Q: The target is NADH dehydrogenase from Rhodobacterales, possibly just one domain of it.

Target sequence: MKTFVKTTTLCLALSPLAAFAQDVEVTDDQLDSLRAAMVTAGCTIADEASATLVETTTGFNEETLSSIVAQLRVLNEIVDASDEGGITLISGACAS

Starting minibinder: DIREIIRNARELRRLRGEERRERIRKVRREIIYKLRPSSDLAKRLAHRAIRLLKALAELDEEHEPELAEEIIEEVIETLEEIEHQ

Predicted complex (target, then binder):
Amino acid sequence: MKTFVKTTTLCLALSPLAAFAQDVEVTDDQLDSLRAAMVTAGCTIADEASATLVETTTGFNEETLSSIVAQLRVLNEIVDASDEGGITLISGACAS
Amino acid sequence: DIREIIRNARELRRLRGEERRERIRKVRREIIYKLRPSSDLAKRLAHRAIRLLKALAELDEEHEPELAEEIIEEVIETLEEIEHQ
């Protein structure tokens, strides 16, 4: 196994089209999916188990998750869970 | 604070094997869940850092040690660029 960096270009041939499409704006469906997954996880992502649960439940890749989290922060729906990191949803079902 | 994320990324220089893979996951999740990008450029740099860390995780570091070092330095530089945004 020589190097994945090289082969990734497969991705590649710089299918800039595909990469471009995946970096498009966050949709309402994506926001709802992450909100719902966070509710299922107990409203907080603060450890490997909760992160894995949310990641597997939504099926989003990490870049997409990064964008959705950033948007939820803009919307004031997420706060830091603790000084050690993590996020807590404070809107919708998690508000009470 | 991105400085803690950068500090964790710098540890990749000395870690190997499973310890390196654990640190890669930690840094990726910090970028996803802790980083607050303030601009479109910072968001793109965050995505670049995630992609580089994924590539590092898949790399056979024993057979490609120089490439691993190059990727690590690019991760660190990318995060430092975010810090200056």

A: All structures and effects on binding here are computed predictions, presumably reasonable guesses but not measurements.

Q: Suppose the binder has phenylalanine in place of Ile31 and leucine in place of Lys54. Is that an upgrade?

A: No, a large predicted downgrade. Ile31 only grazes the target's Ser66, but Lys54 lies against target Glu62 and forms a salt bridge with Glu63. The variant has no reliable placement on the target. Losing a positive charge beside those acids is a plausible cause, though the two edits can't be separated.

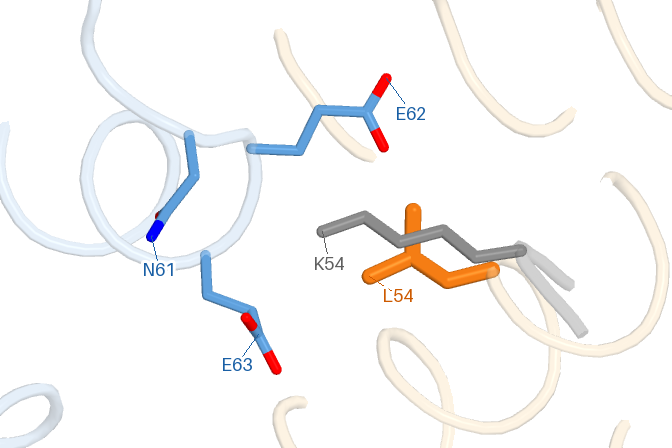
Leucine in place of Lys54, overlaid on the earlier pose, with the old side chain gray, the new one orange and target Asn61, Glu62 and Glu63 blue. Each close-up shows one of several predicted models, with close polar atoms joined by dashes; the text follows the consensus of the predictions, so the two can differ.

Q: Does leucine in place of His47, with aspartate in place of Glu58, enhance binding?

A: No, it reduces predicted binding. His47 hydrogen-bonds to the target's Ser67 and the backbone of Glu63, which a leucine side chain cannot do, while Glu58 has no lasting contact. The variant's position is uncertain, and so is which edit costs more.

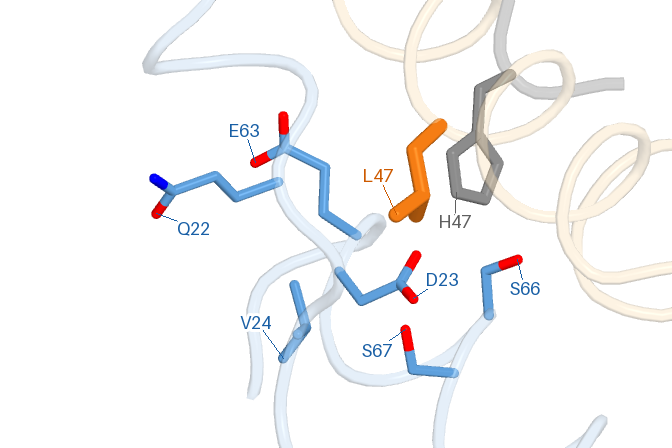
Leucine in place of His47, near target Glu63, Ser66 and Ser67.

Q: Judge lysine in place of Arg36 with valine in place of Ile50: does binding drop?

A: Yes, it is predicted to drop sharply, with no dependable pose. Arg36 rests against the target's like-charged Arg73, and lysine keeps that charge. Ile50 lies against target Glu62 and Glu63, where the shorter valine may leave a gap.

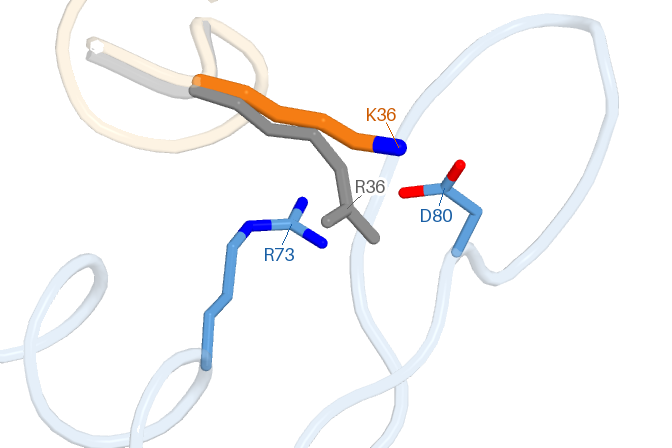
Lysine in place of Arg36, overlaid on the earlier pose, with target Arg73 and Asp80.

Q: Would phenylalanine in place of Tyr33 and alanine in place of Arg36 be an upgrade?

A: No, a predicted downgrade, and the docking becomes uncertain. Tyr33 nestles against the target's Ile45, Val69 and Ile87, hydrogen-bonds to Glu55 and makes a backbone hydrogen bond with Arg73. Phenylalanine keeps the ring but lacks the hydroxyl for Glu55, which may matter. Alanine's share is unclear.

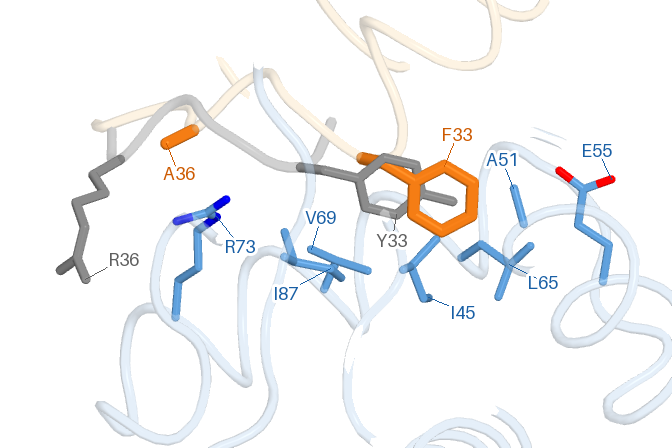
Phenylalanine in place of Tyr33 and alanine in place of Arg36, with target Ile45, Glu55, Val69, Arg73 and Ile87.

Q: Does glutamine in place of both Ile32 and Tyr33 enhance binding?

A: No, it greatly reduces predicted binding, and no clear pose emerges. Ile32, beside Tyr33 on the binder's second helix, sits against the target's Glu62 and Leu65. The pair covers a largely hydrophobic patch, which flexible, polar glutamines probably suit poorly.

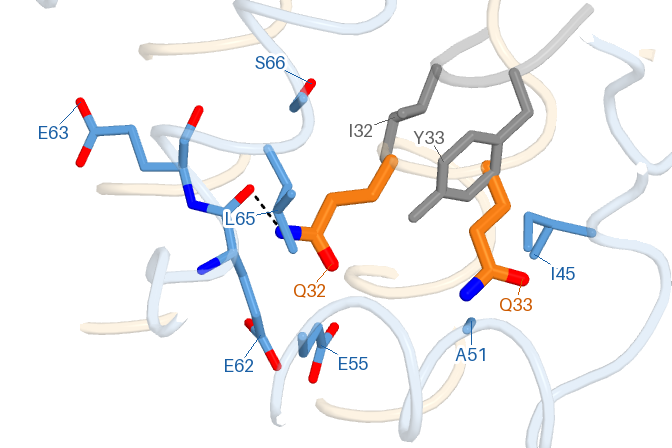
Glutamine in place of Ile32 and Tyr33, with target Ile45, Glu55, Glu62 and Leu65.

Q: Judge isoleucine in place of Arg28 with arginine in place of Lys54: does binding drop?

A: No, predicted binding holds about steady. Position 28 trades a salt bridge with the target's Glu62 for packing against it. Arg54 keeps lysine's bridge to target Glu63 and adds one to Glu62, perhaps compensating. The starting sequence remains the working design.

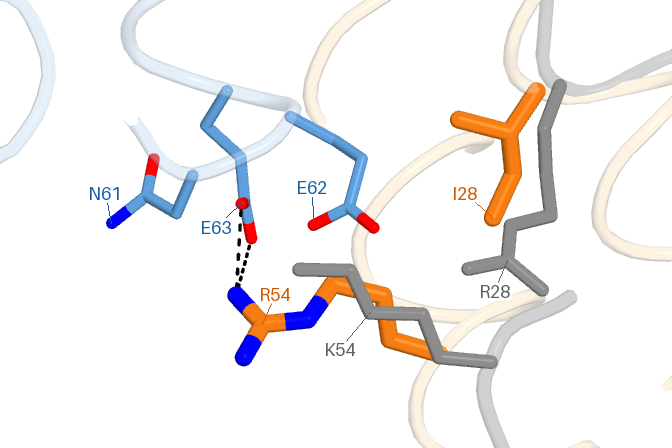
Isoleucine in place of Arg28 and arginine in place of Lys54, with target Asn61, Glu62 and Glu63.

Q: Suppose proline goes in place of Arg36 and leucine in place of His47. Is that an upgrade?

A: No, the prediction is more of a wash, and neither edit is kept. Pro36, in a binder loop, touches the target's Arg73 without the like charge. Leu47 still leans on target Glu63 but gives up histidine's hydrogen bonds. As the pose shifts, the binder's Arg28 gains packing against target Glu62 while its Ile50 and Lys54 lose theirs. These effects may cancel.

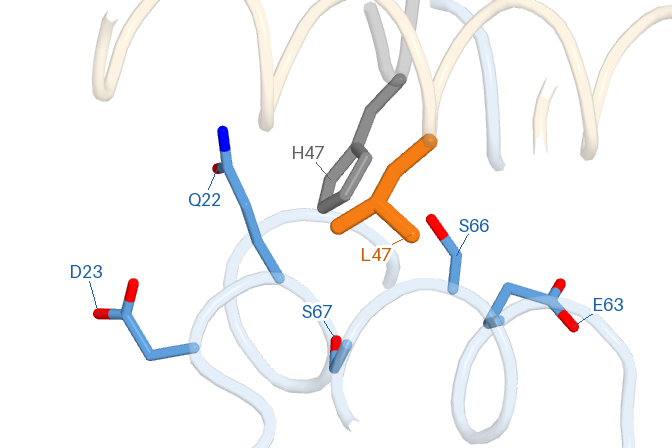
Leucine in place of His47, with target Glu63, Ser66 and Ser67.

Q: Does histidine in place of Arg29, with asparagine in place of Arg51, enhance binding?

A: No, modelled binding falls, and the pose is unreliable. Arg29 touches the target's Ala51, hydrogen-bonds to Thr52 and forms a salt bridge with Glu55. The binder's Arg51 pairs with target Glu63. Shorter, largely uncharged replacements probably serve these acids less well.

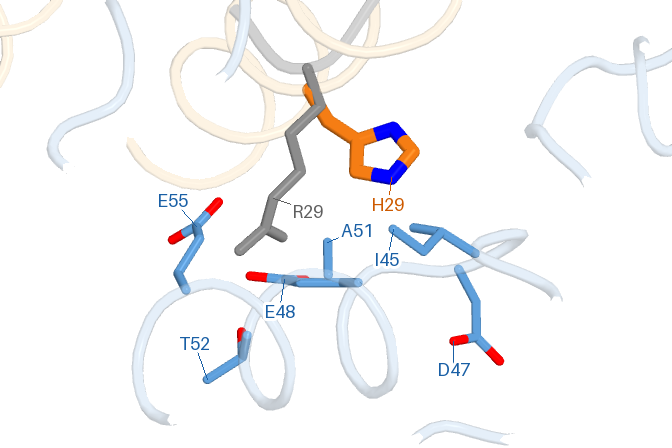
Histidine in place of Arg29, with target Ala51, Thr52 and Glu55.

Q: Judge phenylalanine in place of Tyr33 with isoleucine in place of Leu35: does binding drop?

A: Yes, the predicted drop is steep, leaving no trustworthy pose. Leu35 only brushes the target's Arg73, while Tyr33 again loses the hydroxyl that reaches target Glu55. Both phenylalanine variants fare worse, which suggests the hydroxyl matters, though neither isolates it.

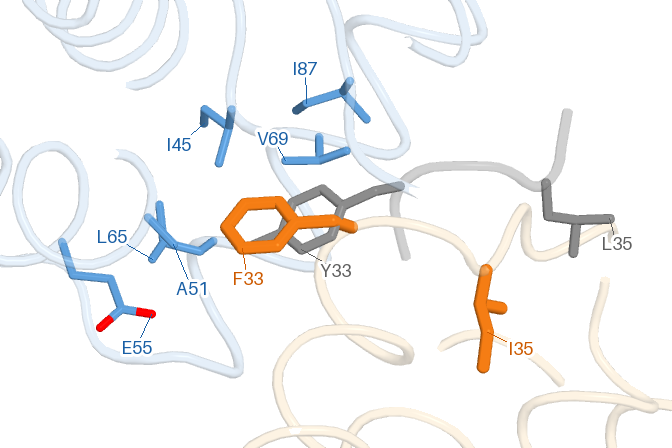
Phenylalanine in place of Tyr33 and isoleucine in place of Leu35, with target Ile45, Glu55, Val69 and Ile87.

Q: Would tyrosine in place of Ile32 and valine in place of Ile50 be an upgrade?

A: No, a large predicted downgrade, without a settled pose. The two isoleucines meet the target's Glu62 from neighbouring helices. Tyrosine may be too bulky there, or valine too small, or both.

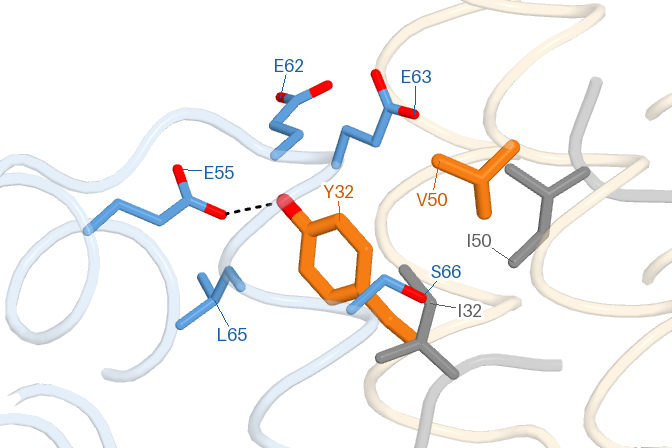
Tyrosine in place of Ile32 and valine in place of Ile50, with target Glu62, Glu63 and Leu65.

Q: Does alanine in place of Arg36, with glutamine in place of Lys43, enhance binding?

A: Yes, it enhances predicted binding, and both edits enter the working design. Ala36 just grazes the target's Arg73, removing a positive charge beside it. Lys43, on the third helix, has no steady partner, whereas Gln43 hydrogen-bonds to target Ser66. Either the eased repulsion or the new bond could contribute.

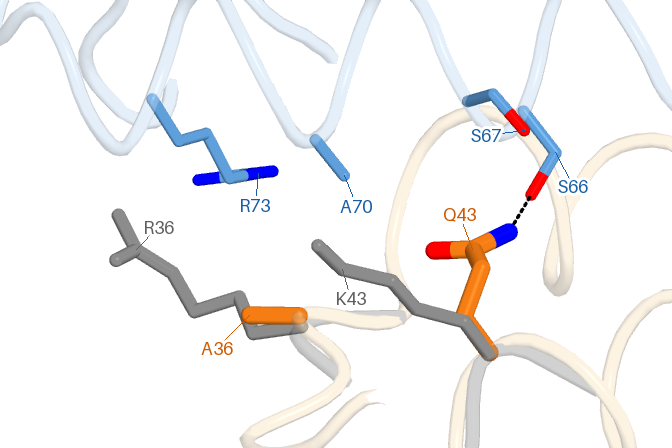
Alanine in place of Arg36 and glutamine in place of Lys43, the old binder overlaid on the new pose, with target Ser66, Ala70 and Arg73.

Q: Judge lysine in place of Arg25 with leucine in place of His47: does binding drop?

A: No, predicted binding climbs, and both edits are kept. Position 25 loses a faint touch on the target's Glu48. Leu47 stays against target Glu63 without histidine's hydrogen bonds. The pose shifts, bringing binder Arg48 onto target Phe20 and binder Leu67 onto target Leu10, while binder Ile50 leaves target Glu62. Leu47 now features in a loss, a tie and a gain, so its value may depend on the rest of the binder.

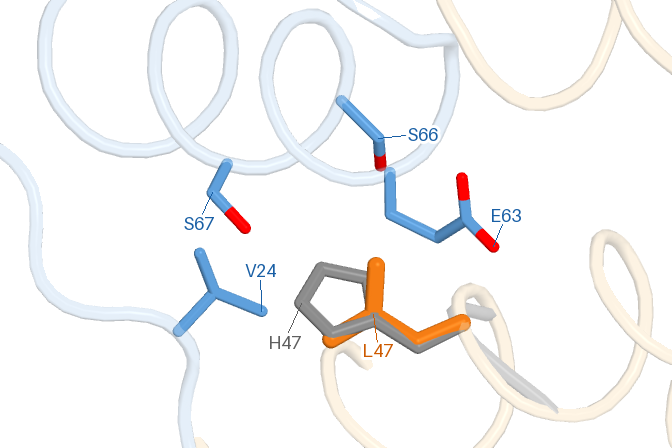
Leucine in place of His47, the old binder overlaid on the new pose, with target Val24, Glu63 and Ser67.

Q: Suppose alanine goes in place of Ile32 and leucine in place of Ile71. Is that an upgrade?

A: No, a major predicted downgrade, with the placement in doubt. Ile32 fits against the target's Glu62, Leu65 and Ser66, whereas Ile71 hardly reaches target Leu10. Alanine's inability to fill that space seems the likelier cause.

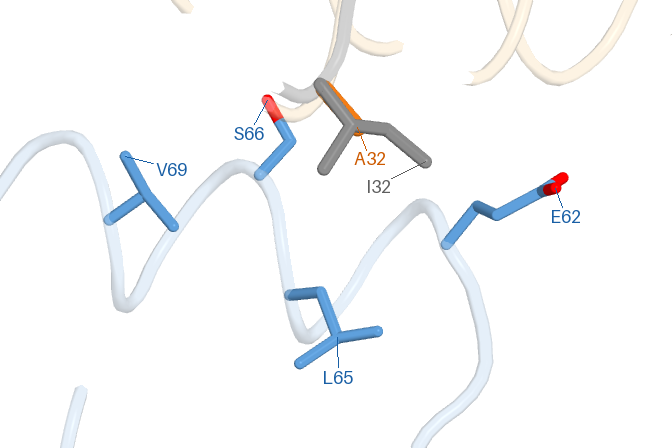
Alanine in place of Ile32, with target Glu62, Leu65, Ser66 and Val69.

Q: Take asparagine in place of Asp1, arginine in place of both Glu19 and Leu41, and alanine in place of Glu58. Does that enhance binding?

A: Yes, predicted binding improves, and all four join the working design. None of these positions has a steady target contact before or after. The pose shifts, and the binder loses Arg44's salt bridge to target Asp23 and Leu67's contact with target Leu10, so the contacts don't explain the gain. A more positive binder may suit this acidic target.

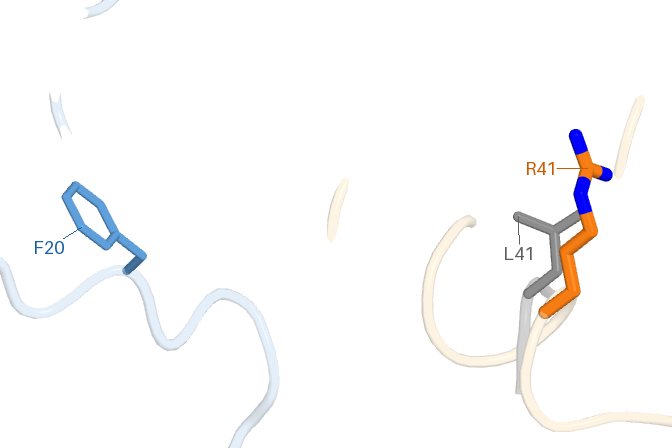
Arginine in place of Leu41, with target Phe20.

Q: Judge phenylalanine in place of Lys54 with lysine in place of Glu70: does binding drop?

A: Yes, it drops heavily in the prediction. Lys54's packing and salt bridge with the target's Glu63 vanish, and Phe54 finds no steady partner. Position 70 has none either way. Binder Ile50 also leaves target Glu63, and binder Arg51 loses a hydrogen bond to target Gln22's backbone, although binder Lys34 gains one to target Glu84's backbone. Positive charge elsewhere apparently cannot replace the charge at 54.

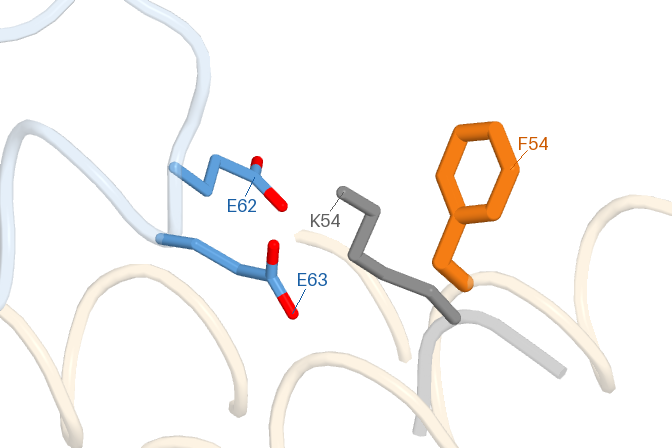
Phenylalanine in place of Lys54, with target Glu62 and Glu63.

Q: Would tyrosine in place of Lys26 and isoleucine in place of Arg28 be an upgrade?

A: Yes, a predicted upgrade, and both carry forward. Ile28 keeps the packing against the target's Glu62 but not the salt bridge, and binder Lys54 now touches and pairs with that glutamate. Position 26 has no steady contact in either form, and binder Leu47 loses touch with target Val24. Handing the bridge to Lys54 may help, though Ile28 can't be credited alone.

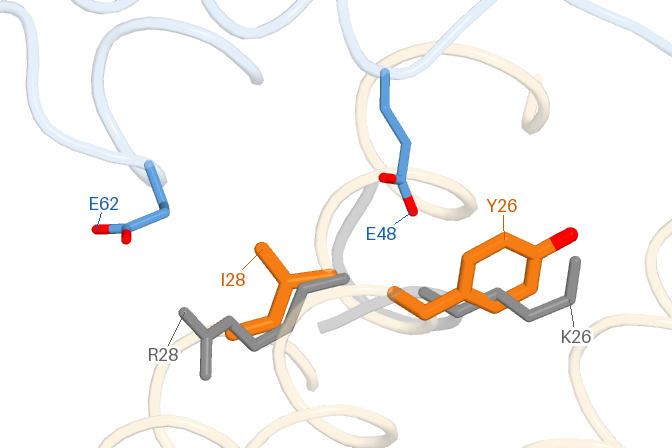
Isoleucine in place of Arg28 and tyrosine in place of Lys26, with target Glu48 and Glu62.

Q: Does valine in place of Ile28, with serine in place of Tyr33, enhance binding?

A: No, expected binding is far weaker, and no convincing pose remains. Tyr33 now lies against the target's Ile45, Ala51 and Ile87, still bonded to Glu55. Serine has a hydroxyl but no ring, and probably too little reach. Valine may also loosen the contact with target Glu62.

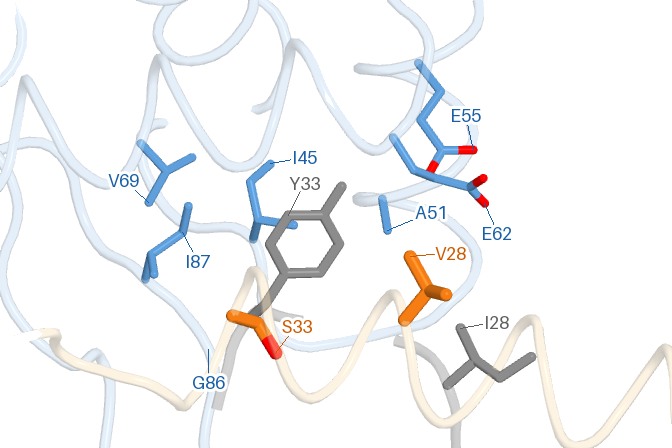
Serine in place of Tyr33 and valine in place of Ile28, with target Ile45, Ala51, Glu55, Glu62 and Ile87.

Q: Judge asparagine in place of both Ile32 and Gln43, histidine in place of Ser39 and lysine in place of Ile50: does binding drop?

A: Yes, predicted binding plunges, and the pose is unresolved. Both isoleucines flanking the target's Glu62 turn polar, which likely spoils their packing. Gln43 bonds to target Ser66 and touches Ala70, where asparagine may fall short. The binder's Ser39 has no regular contact. No single edit can be blamed.

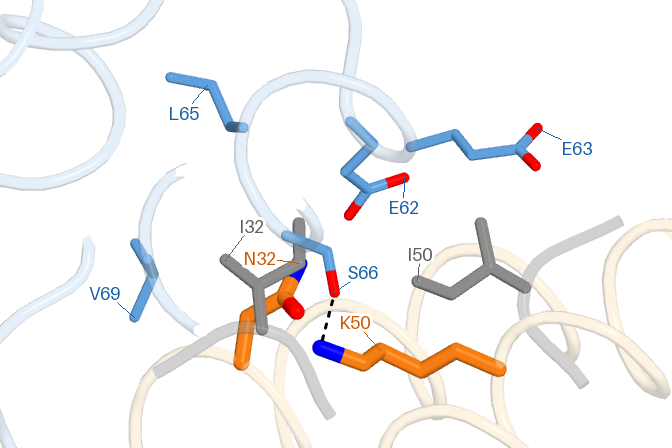
Asparagine in place of Ile32 and lysine in place of Ile50, with target Glu62, Glu63, Leu65 and Ser66.

Q: Which design comes out best overall?

A: The working design, which is predicted to bind far better than the start and has a confidently modelled interface. It carries Asn1, Arg19, Lys25, Tyr26, Ile28, Ala36, Arg41, Gln43, Leu47 and Ala58.

Final sequence: NIREIIRNARELRRLRGERRRERIKYVIREIIYKLAPSSDRAQRLALRAIRLLKALAALDEEHEPELAEEIIEEVIETLEEIEHQ

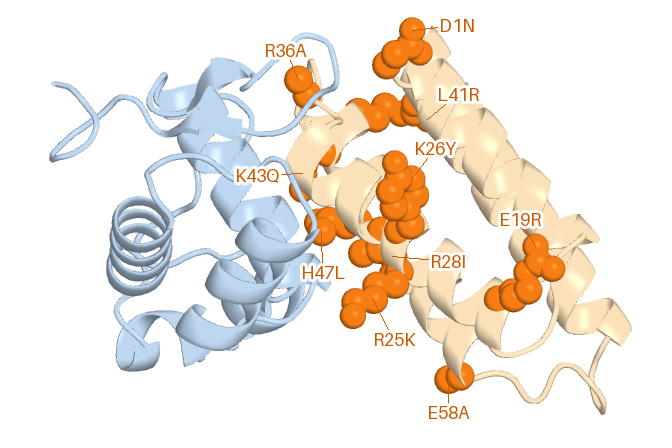
The whole final complex, target pale blue and binder pale orange, with side chains that differ from the start as orange spheres.

Q: What does this target want from a binder?

A: The predictions favor a hydrophobic center ringed by positive charge, though edits always come in groups, so each position's role is inferred. On the binder, they favor Tyr33, with its ring against target Ile45, Ala51 and Ile87 and its hydroxyl toward Glu55. They also favor isoleucines at 32 and 50, along the target's stretch from Glu62 to Ser66.

Around these, binder Arg29 pairs with target Glu55, binder Arg51 with target Asp23, and a positive side chain at 54 with target Glu62 and Glu63. A small neutral residue at 36 beside target Arg73 is favored together with glutamine at 43 reaching target Ser66. The binder's Ile28 and Leu47 fit in some combinations, and extra positive surface charge may help.

The predictions argue against replacing Tyr33 even with phenylalanine, resizing Ile32 or Ile50 or making them polar, removing Arg29 and Arg51 together, and putting a hydrophobic side chain at 54.